How does an antibody grip a surface that mixes opposite charges with residues that have almost no side chain? That is the problem at this site on a beta-lactamase hydrolase-like protein from Alphaproteobacteria, where aspartate, glutamate and arginine lie among alanines and glycines. The structures and binding effects described here are computed estimates that only experiments could confirm.

Target sequence: MTPKTLCDQMAVSPQLTPEGVLDAARQGYRSIINNRPDGEEPGQPTSHEIGAAARAAGMEYVHIPIVPGQLSDEQIAAFEKALNTLPKPVLGYCKSGMRASTLWALCRCGELGAEKALQSAAEAGYDLSPLRPRLEARAG

Starting antibody Fv: VH: QVQLQQSGPDVVRPGVSVKISCKGSGYIFTERRMHWVKQSHAKSLEWIGVINPKGDILKYNQKFKGKAAITVDKSSSTAYLELARLTSEDSAIYYCASAEPGSGMDYWGQGTSVTVSS VL: DIVLTQSPATLSVTPGDSVSLSCRASQTIQTGLHWYQQKSHESPRLLIKYATRLESGIPSRFSGSGSGTDFTLSINSVETEDFGMYFCQQSEVLPRTFGAGTKLELK

The predicted pose of the binder on its target:
Amino acid sequence: MTPKTLCDQMAVSPQLTPEGVLDAARQGYRSIINNRPDGEEPGQPTSHEIGAAARAAGMEYVHIPIVPGQLSDEQIAAFEKALNTLPKPVLGYCKSGMRASTLWALCRCGELGAEKALQSAAEAGYDLSPLRPRLEARAG
Amino acid sequence: QVQLQQSGPDVVRPGVSVKISCKGSGYIFTERRMHWVKQSHAKSLEWIGVINPKGDILKYNQKFKGKAAITVDKSSSTAYLELARLTSEDSAIYYCASAEPGSGMDYWGQGTSVTVSS
Amino acid sequence: DIVLTQSPATLSVTPGDSVSLSCRASQTIQTGLHWYQQKSHESPRLLIKYATRLESGIPSRFSGSGSGTDFTLSINSVETEDFGMYFCQQSEVLPRTFGAGTKLELK
């Protein structure tokens, strides 16, 4: 699997498989954050399956499921706590990587500023420009 | 202990400019946002803008674009608010306030009274 | 700009009374709402951040609740030092905006 780098401590990916988790461990990732609710697609690996693979590979695992369009401040706070406490580098994932990238930008725009957060996401392939007003408010 | 010390009151004539200073101490100046707030009377607080002293963020309330200029001098841990082409509507108390990004303003300067008198 | 409407404009109370101050936003601001106290001739003082988080050093008789558009600051058993102005402020959307305040005064 080919992660999309956001910064030196964080990358994102589309949906992982248990084999993809082993590959992430070989690439040096120390932690996985899963932002995808179970049951979004037929055949989707469950949080339990991915978590078991992550722990078997010596990685930390956190599940912070985000329903598309239903992002709350509590979920942002949980993601920020995970980013601050989990061993780095961290690999975040959801269906496409968009939800994980959104959460990263909201959590890091205070340190980076809105423009740098947007630029880093864009370089990773995620257009977060609709979030600009919210990122600017959180950064300011 | 965090302190924000503002420059003293100004009484000025219409059409001139003033520059208000706000010196921060007791914290790492570049790790917090600096905001400016105008209080025209007891029930009127208006956010003017915010600067990150690192220089990567500077945002204004559109109402104050062309009126206010926010700057910092990192070496002296001092933020400045410059108000241009003053009119009687600019008479107010101006506060600097420090905050974590996006958060409530947990430290405030003592305020600087600006009176525009013809 | 987001308008914050505070009510009532004035509360006249006796020390020991418990009160609630309302702040209503013109659109959802989730939990991006902060409460300040301002006493006569003083700078504002942060009481509550992010709707519910009591700032360090603020007495526990103060509490905040709400999310979305409707927010409440509660003072349990008002003390004489609590009289003054109370403002809400939102930080969810720039520009940041303040309510017009509620004056808490001795009956």

Numbering is sequential along each chain. Antibody residues are marked VH or VL, and all others are the target's. At the start, VH faces G110, E136 and the end of the target chain, R138 to G140, while VL meets D73, R134, E136 and A137. Each variant is compared with the parent sequence, the best design up to that point.

What does VL E92Y/V93F do in CDR-L3?

It gives a large predicted gain and becomes the parent sequence. VL E92 forms a salt bridge with R134 but also sits near the like charge of D73. Tyrosine hydrogen bonds to R134 and packs against it without that repulsion, which plausibly explains the gain. VL F93 only grazes A137, as valine does, though its contribution cannot be separated.

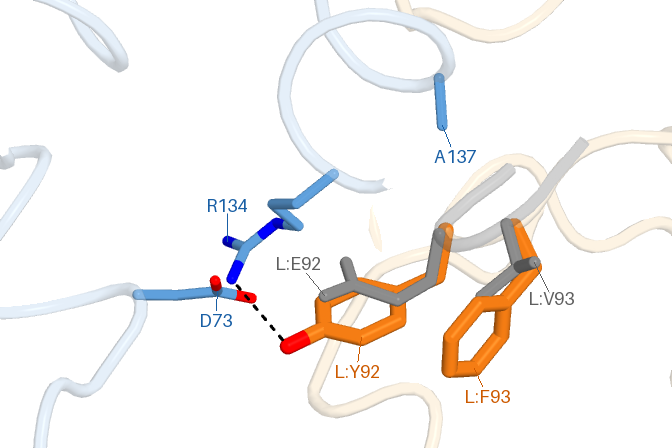
VL E92Y/V93F near D73, R134 and A137, with old side chains in gray, new ones in orange and target residues in blue. Dashes in these pictures mark polar contacts in a single prediction; only those that persist from model to model count as bonds in the text.

How does VH K59S with VL Y92A/L94F compare?

It scores far below the parent sequence. In CDR-H2, serine gives up the salt bridge and packing that VH K59 makes with E136, and VL A92 no longer reaches R134. VL F94 lies against E136 and A137 just as leucine does, so the shortened side chains are the likelier causes.

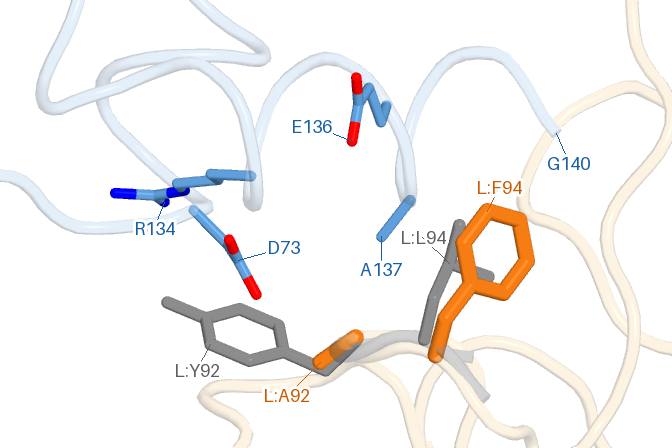
VL Y92A/L94F with D73, R134, E136, A137 and G140.

What happens with VH P101N and VL T31L/R96I?

Predicted affinity is much lower, and the variant cannot be placed reliably on the target. In the parent sequence, VH P101 in CDR-H3 rests on G110 and A139, VL T31 hydrogen bonds to D73, and VL R96 bonds to the G140 backbone. Leucine and isoleucine side chains cannot make such bonds, which may be part of the reason.

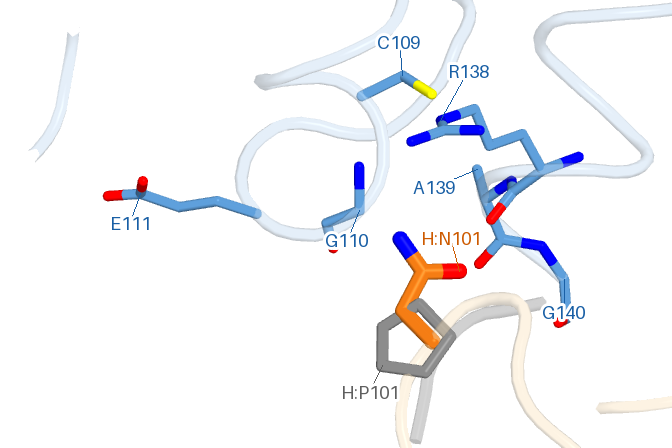
VH P101N laid onto the earlier design's pose, beside C109 to E111 and R138 to G140.

What about VH V50I with VL G32N?

This is a poorer predicted binder. VH position 50 in CDR-H2 still packs against G140, and VL position 32 in CDR-L1 still only brushes D73. Nearby, VL Q30 loses a hydrogen bond to the L71 backbone while VL R96 gains one to the A137 backbone. These contacts do not clearly explain the loss.

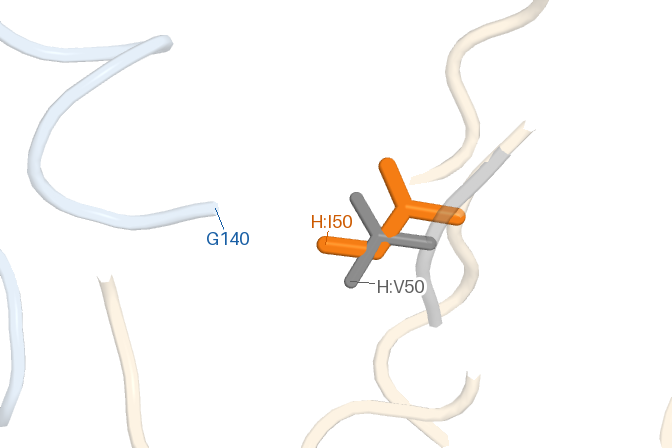
VH V50I next to G140.

How does VL G32S/L94Q fare?

It brings a large predicted loss, with no dependable model of the complex. VL L94 in CDR-L3 normally covers E136 and A137, and polar glutamine may suit that patch less well. Serine also adds a side chain near D73, so either edit could be responsible.

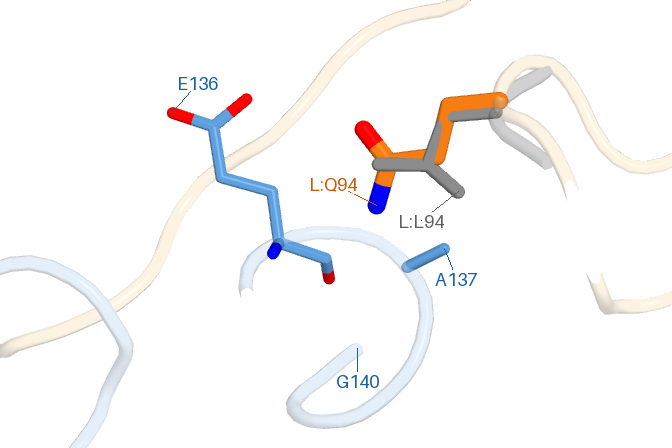
VL L94Q laid onto the earlier design's pose, with E136, A137 and G140.

What follows from VH L58I/G102S with VL F93L?

Predicted affinity is higher, and all these edits carry forward. The antibody shifts on the target, and VL L93 packs against P133 and R134 where phenylalanine only skimmed A137. In CDR-H3, VH S102 loses glycine's backbone hydrogen bonds to R138 and G140, but VH R33 moves over from G110 and A139 to bond with those backbones. VH K59 stops packing on E136 but keeps its salt bridge, and VH position 58 makes no steady contact before or after. The gain may come from the new fit as a whole.

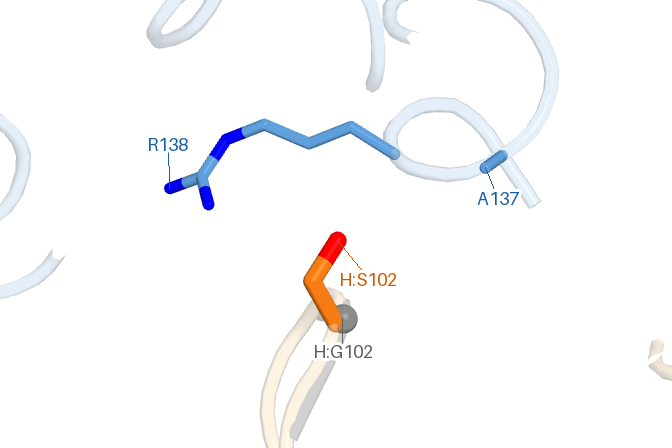
VH G102S near A137 and R138, with the old binder laid onto the new pose.

Where does VH P101I with VL L93S land?

It lands far below the parent sequence in predicted affinity. VH I101 packs against R138, which proline only grazes, but VL S93 loses leucine's contact with P133 and R134. A small polar residue probably covers the proline ring and arginine's hydrocarbon stem poorly. Replacing VH P101 may also loosen CDR-H3.

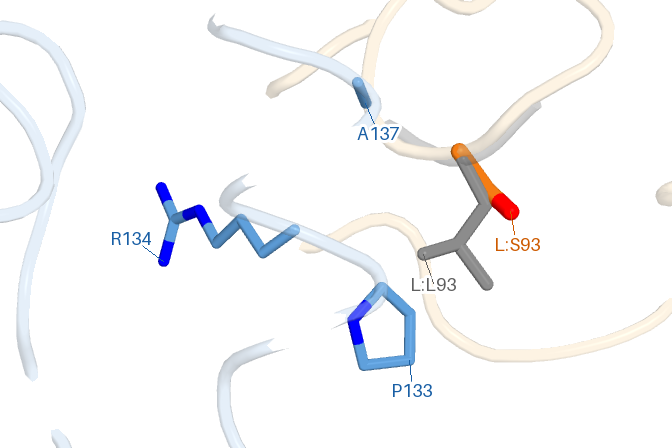
VL L93S beside P133, R134 and A137.

What is the effect of VH K54R with VL S91V/Y92H?

The combination is computed to be strongly unfavorable. VH K54 in CDR-H2 packs against E111 and forms a salt bridge with it, whereas arginine finds no steady partner despite having the same charge. VH R33 also loses its bonds to R138 and G140, turning to G110. VL H92 still packs against R134 and VL position 91 stays at the fringe of A137, so the visible losses are mainly in VH.

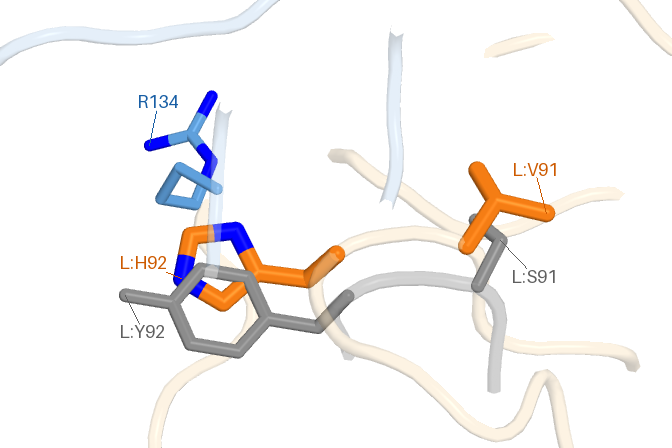
VL S91V/Y92H with R134.

How does VH K59L with VL T31V/Y92H turn out?

The result is a large predicted loss. VH L59 trades the E136 salt bridge for packing against G140. VL V31 has threonine's shape but lacks the hydroxyl that bonds to D73. VL H92 slips off R134 this time, as does VL L93. With acidic and basic partners all affected, no one edit can be blamed.

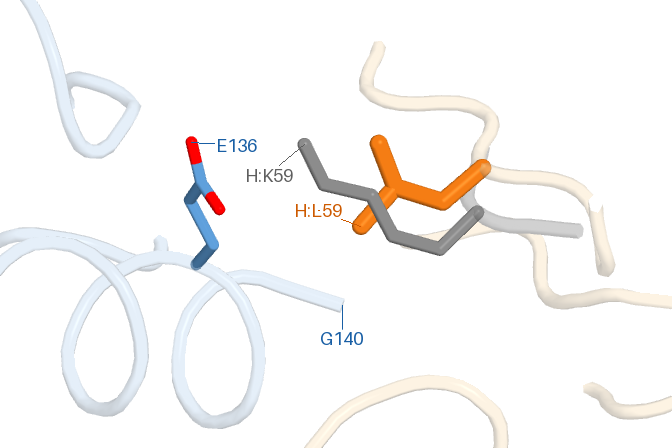
VH K59L near E136 and G140.

What does VL Y50F/R53L do in CDR-L2?

Predicted affinity is essentially unchanged, and the parent sequence stays. VL F50 packs against D73 as tyrosine does, while VL L53 gives up arginine's salt bridge and packing with E74. That charge pair and the tyrosine hydroxyl appear dispensable, at least when changed together. Water may already satisfy E74 well.

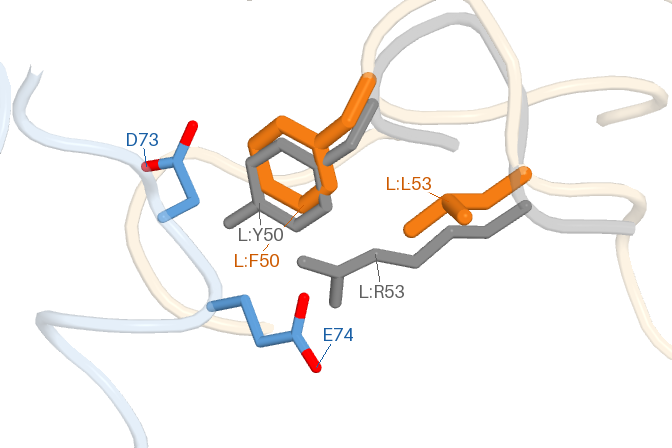
VL Y50F/R53L with D73 and E74.

What comes of VH G55A/E100Y with VL Y50H?

This is a better predicted binder, and it becomes the parent sequence. The methyl of VH A55 in CDR-H2 packs against E111, which glycine hardly touches. VL H50 keeps a ring against D73, while VL R53 stops packing on E74. VH position 100 makes no steady contact as glutamate or tyrosine. The added packing is a plausible contributor, but removing a negative charge could also help indirectly.

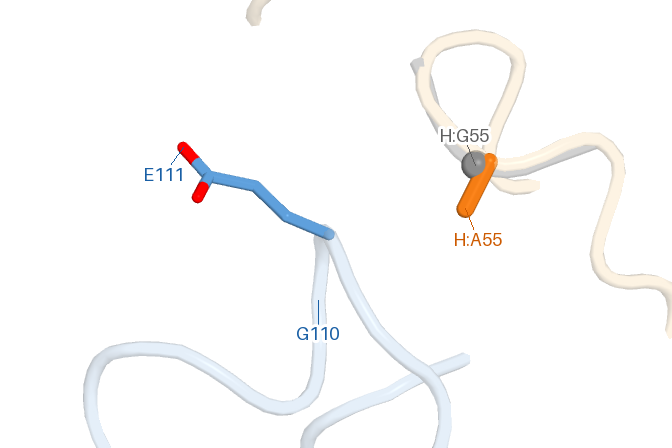
VH G55A beside G110 and E111.

How does VH R33M/S102Y with VL L93E compare?

It scores well below the parent sequence. In CDR-H1, VH M33 packs against A139 but cannot replace arginine's hydrogen bonds to the R138 and G140 backbones. VL E93 loses leucine's packing on P133 and R134, and VH A55 leaves E111. VH Y102 does gain contact with R138, apparently too little to compensate.

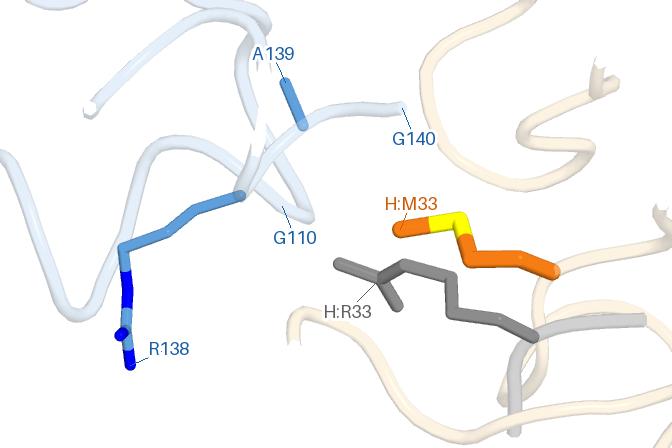
VH R33M with G110, R138, A139 and G140.

What about VH R33N with VL G32Y?

Predicted affinity is far lower. VH N33 bonds to the A139 and G140 backbones rather than those of R138 and G140, and VL Y32 adds hydrogen bonds to D73 and R138. However, VH K54 and VH A55 lose their hold on E111, and VH I57 comes off A139. The new contacts seem to come at the expense of the CDR-H2 fit.

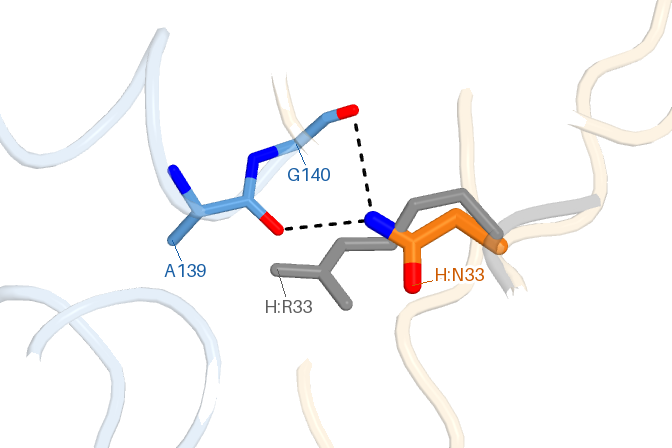
VH R33N near A139 and G140, with the old binder laid onto the new pose.

What happens when CDR-L3 takes VL S91K/L93K?

The pair is computed to be very unfavorable. Unlike serine, VL K91 forms a salt bridge with D73, but it also comes close to the positive R138. VL K93 keeps leucine's contact with P133 and loses the one with R134. Added positive charge probably fits badly so near the target's arginines.

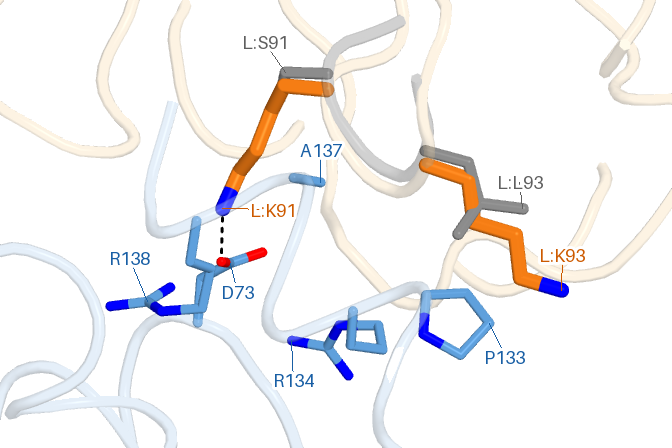
VL S91K/L93K among D73, P133, R134, A137 and R138.

How does VH S102K with VL S91F fare?

It gives a predicted loss. VH K102 reaches much farther than serine, forming a salt bridge with E80 and a hydrogen bond to the C107 backbone, but it lies against the like-charged R138. The pose shifts, and VH R33 returns from R138 and G140 to G110 and A139. VL F91 gains no real contact. Repulsion and repositioning may outweigh the new bonds.

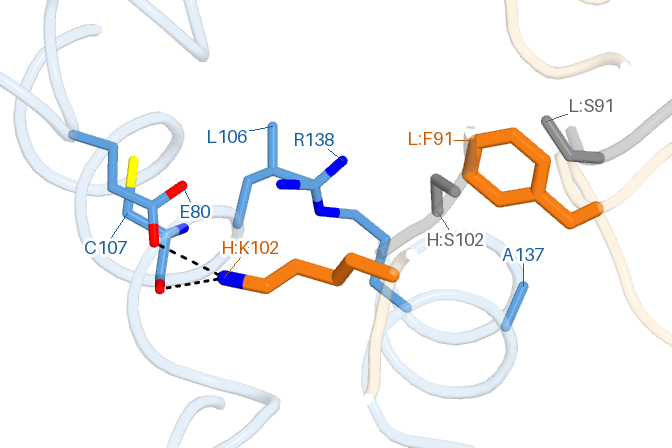
VH S102K and VL S91F with E80, L106, C107, A137 and R138.

What is the effect of VH N52S with VL R96I?

The variant is a much poorer predicted binder. VH N52 in CDR-H2 hydrogen bonds to the G110 and A139 backbones, and the shorter serine keeps only A139. VL R96 in CDR-L3 bonds to the A137 and G140 backbones, while isoleucine makes no lasting contact. VH R33 also loses its bond to G140, so weaker backbone recognition is the likely explanation.

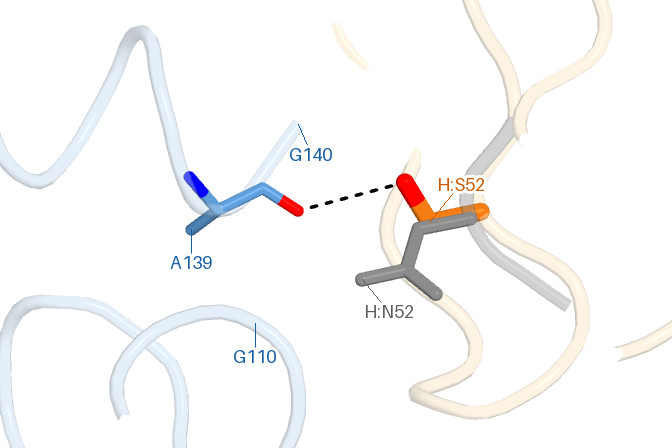
VH N52S beside G110, A139 and G140.

What follows from VH A55D/K59R with VL L93F?

There is a large predicted loss, and no trustworthy pose emerges. Aspartate puts a negative charge where VH A55 touches E111, making repulsion a reasonable suspect. VH R59 may not reproduce lysine's pairing with E136, and VL F93 made little contact when it appeared earlier. Without a pose, these remain conjectures.

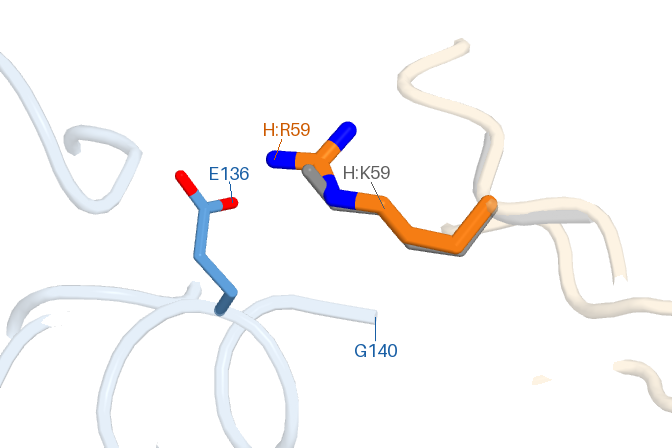
VH K59R laid onto the earlier design's pose, near E136 and G140.

The best design overall carries VH G55A/L58I/E100Y/G102S and VL Y50H/E92Y/V93L. It scores far above the start, and its interface is predicted with confidence.

Final antibody Fv: VH: QVQLQQSGPDVVRPGVSVKISCKGSGYIFTERRMHWVKQSHAKSLEWIGVINPKADIIKYNQKFKGKAAITVDKSSSTAYLELARLTSEDSAIYYCASAYPSSGMDYWGQGTSVTVSS VL: DIVLTQSPATLSVTPGDSVSLSCRASQTIQTGLHWYQQKSHESPRLLIKHATRLESGIPSRFSGSGSGTDFTLSINSVETEDFGMYFCQQSYLLPRTFGAGTKLELK

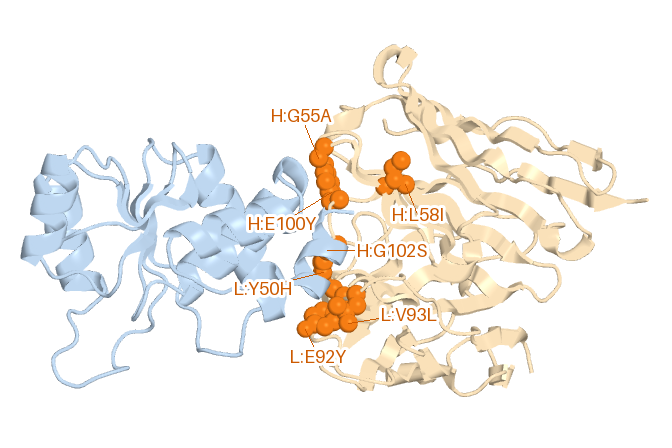
The final complex, with the target in pale blue, the binder in pale orange and side chains that differ from the start as orange spheres.

What, then, does this target want from a binder? Every variant combines edits, so the lessons for single positions are inferences. The predictions favor hydrogen bond donors that reach the exposed backbone at G110 and from A137 to G140, supplied by VH R33, VH N52 and VL R96. They favor lysines at VH 54 and VH 59 for E111 and E136, and a hydroxyl at VL 31 for D73. For packing, they favor tyrosine at VL 92 and leucines at VL 93 and VL 94 along the helix from P133 to A137. A small alanine at VH 55 lies against E111, VH V50 and VH I57 cover G140 and A139, and a ring at VL 50 meets D73.

The predictions argue against stripping out the backbone donors, making VL 93 polar, or placing charge where a like charge is close, as at VL 91, VL 92 and VH 102. The salt bridge to E74 appears optional, and new contacts seem to be of little value when they displace the existing fit.